# Fitting a minibinder to a helical face of PhoB

A phenylalanine juts from a helix of the phosphate regulon transcriptional regulatory protein PhoB, offering its ring to a binder. Around it, this protein from the PVC group of bacteria presents a mix of nonpolar and polar side chains.

The target sequence: MGETKKKILLVEDDPSIRMAVEENLTFAGYEAVSCGDGREGMRLATEAKPDLILLDIMLPGMSGYEICRKLRDAGQAVPVIMLTARQEEFDKLHGFEMGADDYVTKPFSIQELLARIKAVLLRGRGRTGVKAYRFANCVLDMESRILQRDGKEVTLTRTEFELLAYFCANDGKALSRDQVMNDVWGTEYYGTQRSLDSFVANLRNKIERKAGKPEHILTVHGVGYKFVGSSAS

The starting minibinder, 87 residues long: DEENEYFRLALKFIFKAKGKIFKIKAFRVLGMPVYAVKIYVYDKNGKFLKKYVYELLRNKDFLKMFLKRFFKRFYDVDLDISKLKVR

All structures and outcomes here were computed rather than measured, so read every effect on binding as a prediction.

In the starting model, that phenylalanine, the target's F27, met binder residues L57, N59 and F62. A binder strand formed backbone hydrogen bonds to the target's N24, while a binder helix laid F62, F66, R69, F70 and F74 along the target helix from P15 to F27. A script chose the mutations, applying each trial to the best design so far.

## Trial 1: L57Y

Predicted affinity was far lower with L57Y. The binder's leucine had sat on the interface strand, nestled against the target's F27, A28 and L114. With tyrosine, the binder could not be placed reliably, perhaps because the space was too tight for a ring.

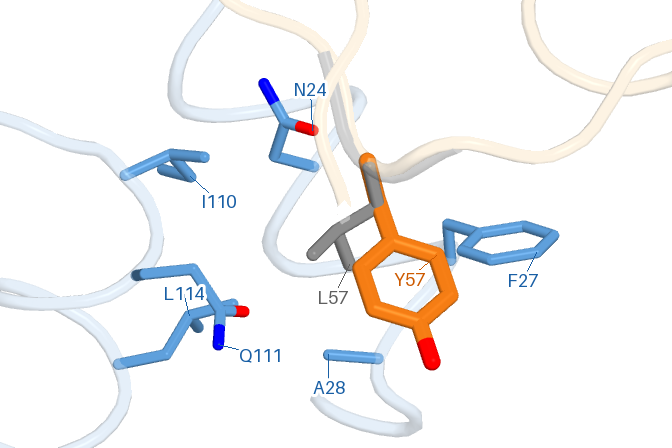
L57Y is overlaid on the earlier pose near target N24, F27, A28 and L114, with the old side chain gray, the new one orange and target residues blue. Only one of the repeated predictions is pictured each time, with dashes for its possible hydrogen bonds; the text goes by what most predictions agree on, which may be fewer bonds.

## Trial 2: L57W and F66Y

Together, L57W and F66Y were predicted to diminish binding sharply. Tryptophan put an even larger ring at position 57, while tyrosine added a hydroxyl where the binder's F66 had touched the target's M19, A20 and E23. No dependable pose emerged. Crowding at 57 would fit the previous trial, but either mutation could have contributed.

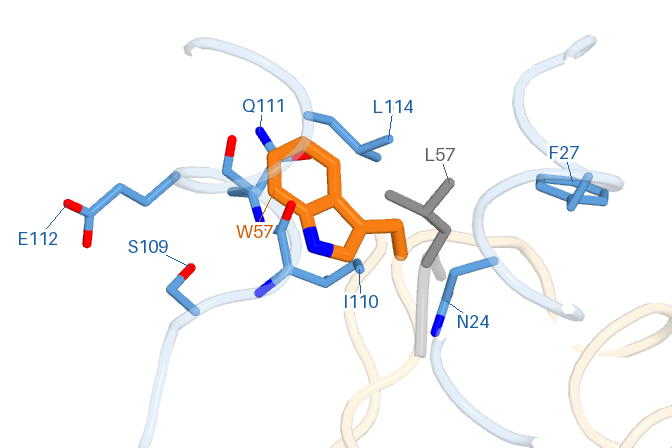
L57W is overlaid on the earlier pose near target N24, F27, I110 and L114.

## Trial 3: Y54L and E55Q

The pair Y54L and E55Q was predicted to boost binding greatly, and both strand mutations were carried forward. Leucine touched the target's S16 and A20, as tyrosine had. Glutamine kept glutamate's hydrogen bonds to the target's N24 and the backbone of I110, and still leaned on I110. The bond to target S109 disappeared, as did the contact between binder L57 and target A28.

No added contact explained the gain. A neutral amide may be easier to bury than a carboxylate, or leucine may fit more comfortably, but the trial did not separate these effects.

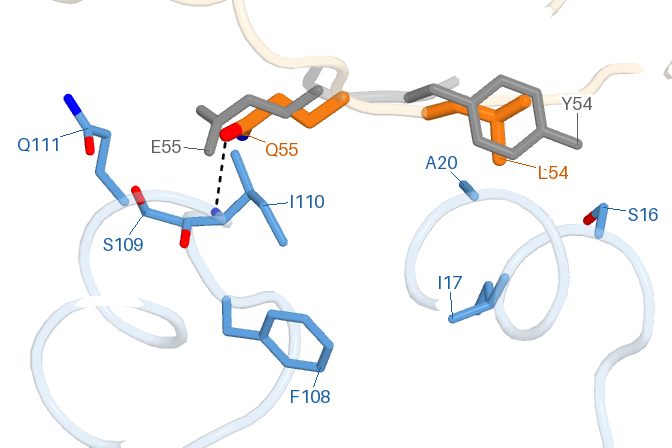
Y54L and E55Q are shown with target S16, A20, S109 and I110.

## Trial 4: F70E

F70E was expected to hurt binding badly. On the binder helix, F70 had rested against the target's M19, and with glutamate the binder's placement became uncertain. A charged group is probably a poor substitute for a ring beside methionine's greasy side chain.

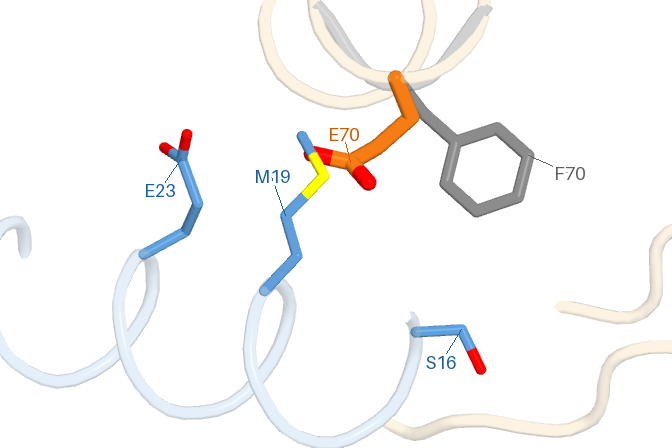
F70E is overlaid on the earlier pose near target S16, M19 and E23.

## Trial 5: F7E

With F7E, predicted affinity was higher, and the mutation joined the best design so far. Neither residue at this binder strand position made lasting contact with PhoB, so the contacts do not explain the result.

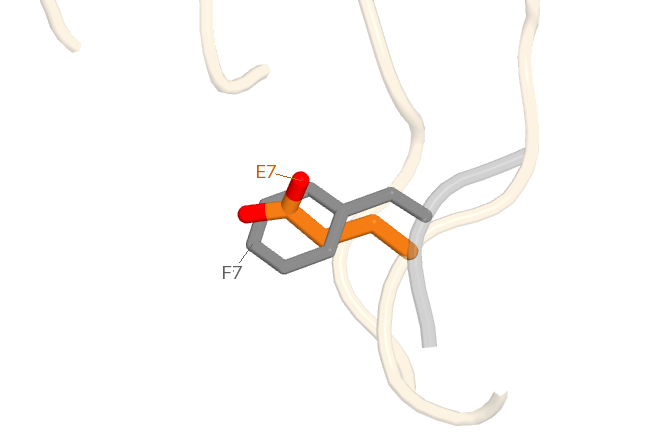
F7E is shown with no target residue near enough to draw.

## Trial 6: M32F and L54F

Combining M32F and L54F left predicted affinity about the same, and neither was kept. In a binder loop, M32 had grazed the target's S109 and Q111, whereas phenylalanine brushed only Q111. At 54, the ring retained target A20 but lost S16. The extra aromatic surface apparently found little to grip.

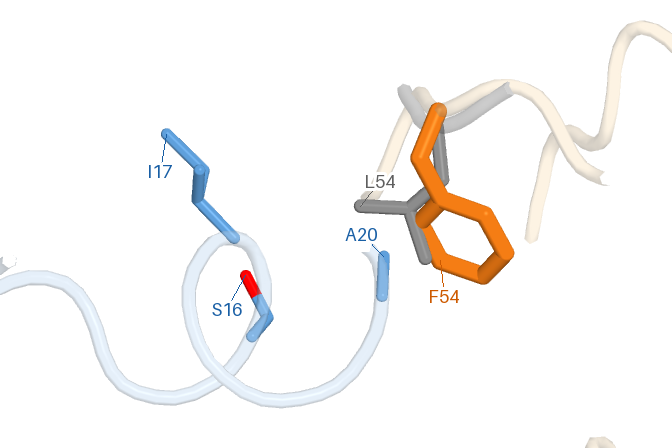
L54F is shown with target S16, I17 and A20.

## Trial 7: Q55Y

Q55Y was predicted to diminish binding. The binder's backbone bond to target N24 survived, but tyrosine lost both the hydrogen bond and the packing with target I110. Binder L57 picked up a contact with I110, seemingly too little compensation. Glutamine's flexible amide may reach the target backbone in a way that a rigid ring cannot.

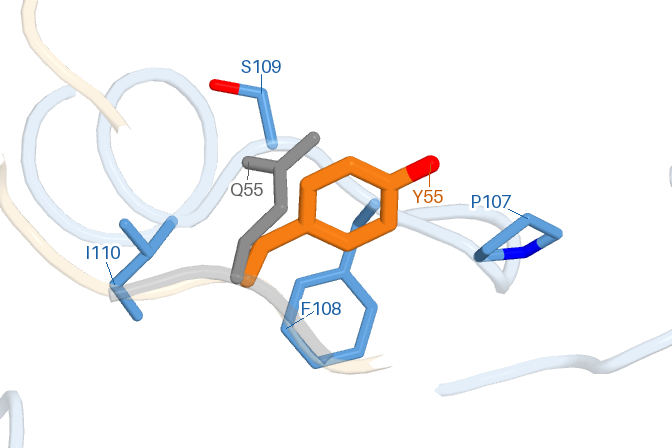
Q55Y appears beside target P107, F108, S109 and I110.

## Trial 8: L54V and F62L

Predicted affinity was much lower after L54V and F62L. Valine still touched the target's S16 and A20. On the binder helix, leucine at 62 kept target E23 and F27 but lost N24, and nearby binder F66 lost its contact with E23. This suggests that the smaller residue at 62 loosened the helix packing, although valine may share the blame.

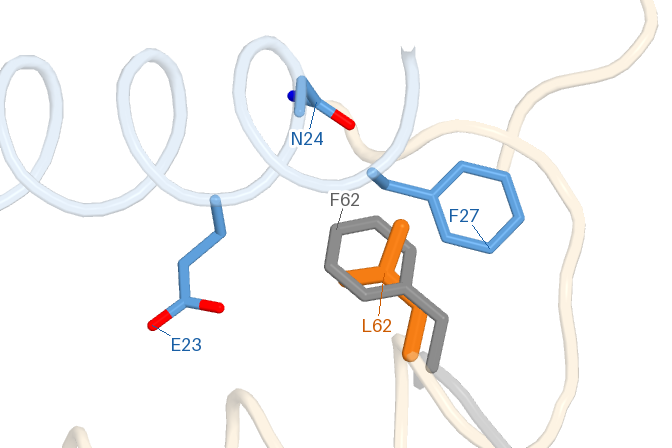
F62L is shown with target E23, N24 and F27.

## Trial 9: L54F and D76N

L54F with D76N made little difference to predicted binding, so the best design so far stood. The ring at 54 again touched target A20 without S16, and binder loop position 76 had no persistent target contact as either an acid or an amide.

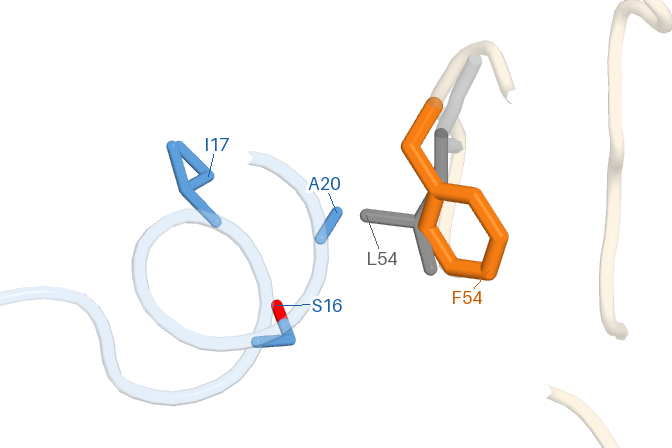
L54F appears beside target S16, I17 and A20.

## Trial 10: F66K

F66K was predicted to diminish binding severely. The binder's ring had covered the target's M19, A20 and E23, and the lysine variant gave no trustworthy pose. Although lysine could in principle pair with E23, losing a broad nonpolar surface probably mattered more.

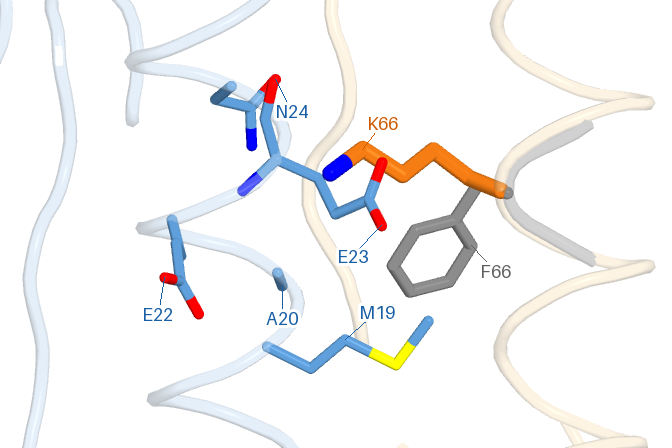
F66K is overlaid on the earlier pose near target M19, A20 and E23.

## Trial 11: V34L and Q55Y

The combination of V34L and Q55Y was expected to hurt binding greatly. On another binder strand, V34 had pressed against target I110, whereas leucine only skimmed S109 and Q111. Tyrosine at 55 again gave up I110. Binder L57 gained a contact there, while binder R69 stopped packing against target E23. Losing both original partners of I110 may explain why the drop exceeded that of Q55Y alone.

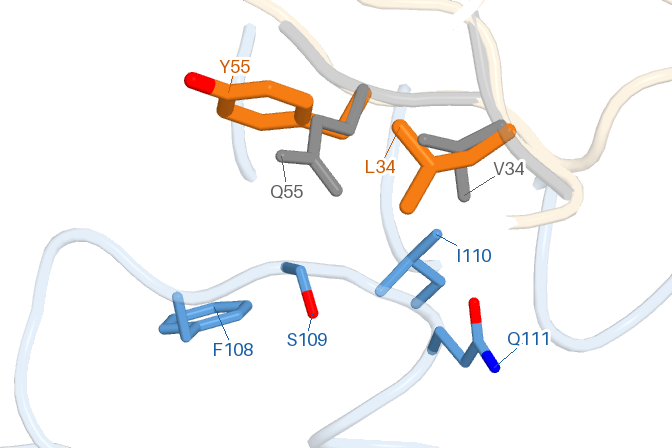
V34L and Q55Y are shown with target F108, S109, I110 and Q111.

## Trial 12: L57I and R69K

Predicted affinity held roughly steady with L57I and R69K, and the pair was not retained. Isoleucine preserved leucine's contacts and added packing against target N24 and A28. On the binder helix, lysine kept arginine's salt bridge to target E23 but not its packing. Both swaps conserved side-chain character, which likely made them tolerable.

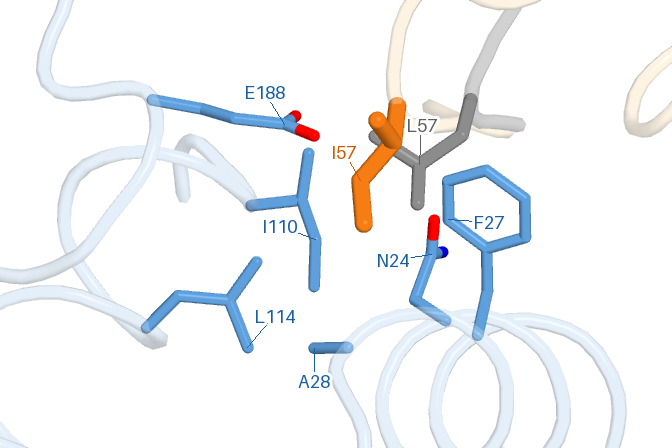
L57I appears with target N24, F27, A28 and L114.

## Trial 13: K25E

K25E left predicted binding essentially unchanged and was set aside. It reversed a charge on a binder strand, at a position that made no consistent contact with PhoB before or after.

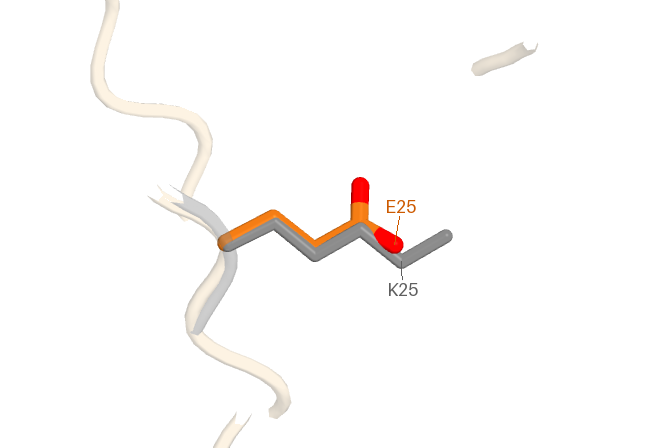
K25E is shown with the old binder overlaid on the new pose and no target residue close enough to draw.

## Trial 14: M32E and P33D

M32E and P33D together were expected to help binding, and both loop mutations were kept. Glutamate settled against the target's Q111, which methionine had only grazed. At 33, proline's packing against Q111 gave way to a backbone hydrogen bond. Replacing proline frees a backbone NH and relaxes the loop, which may have allowed that bond, though neither mutation was tested alone.

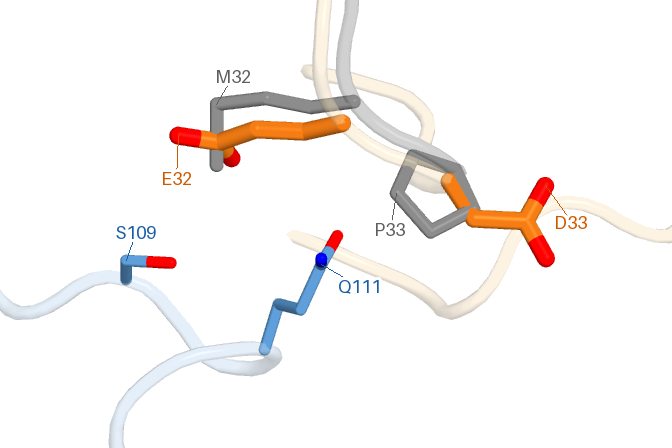
M32E and P33D are shown with target S109 and Q111.

## Trial 15: F66L

With F66L, predicted affinity was lower. Leucine kept target E23 but lost M19 and A20, and binder R69 no longer packed against E23. Being nonpolar was apparently not enough without the ring's reach.

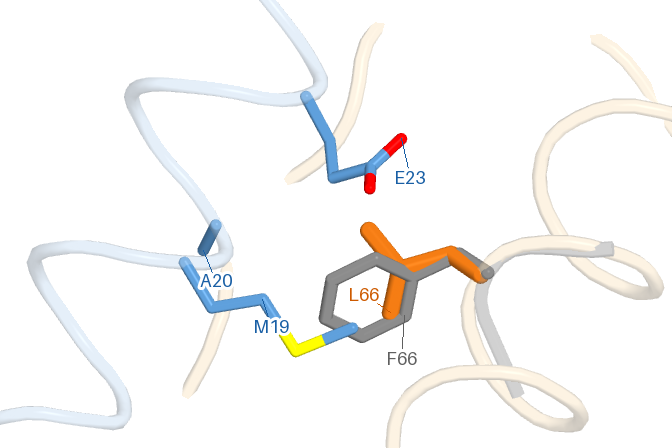
F66L appears beside target M19, A20 and E23.

## What PhoB wants from a binder

The best design overall carried F7E, M32E, P33D, Y54L and E55Q. Its predicted affinity was far higher than that of the start, and its interface was modeled with confidence.

The final sequence: DEENEYERLALKFIFKAKGKIFKIKAFRVLGEDVYAVKIYVYDKNGKFLKKYVLQLLRNKDFLKMFLKRFFKRFYDVDLDISKLKVR

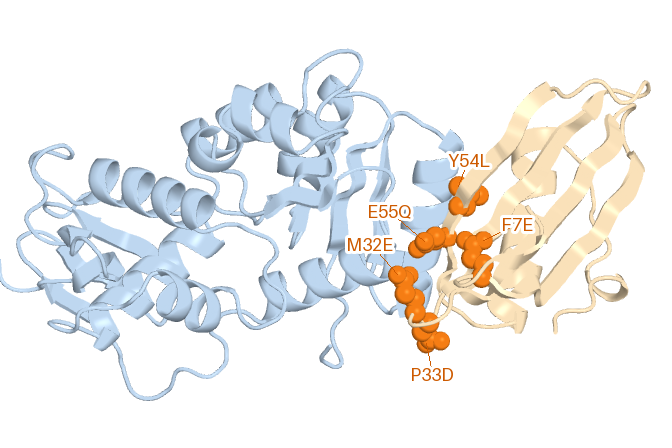
The final complex shows the target in pale blue and the binder in pale orange, with side chains changed from the start as orange spheres.

Along the target helix, the predictions favor phenylalanines at binder positions 62, 66 and 70, covering M19, A20, E23, N24 and F27, with a positive residue at 69 to pair with E23. Binder Y52, N59, R73 and F74 also touched this helix but were never varied.

On the binder strands, they favor leucine or isoleucine at 57 against target F27 and L114, and valine at 34 and glutamine at 55 against target I110. Position 54 accepts leucine or phenylalanine, while the backbone at 55 and 57 bonds to target N24. The binder's E32 and D33 suit target Q111 as a pair, and E7 is favored for reasons the contacts do not reveal.

The predictions argue against large rings at 55 or 57, lysine or leucine at 66, glutamate at 70, and shrinking 54 and 62 together.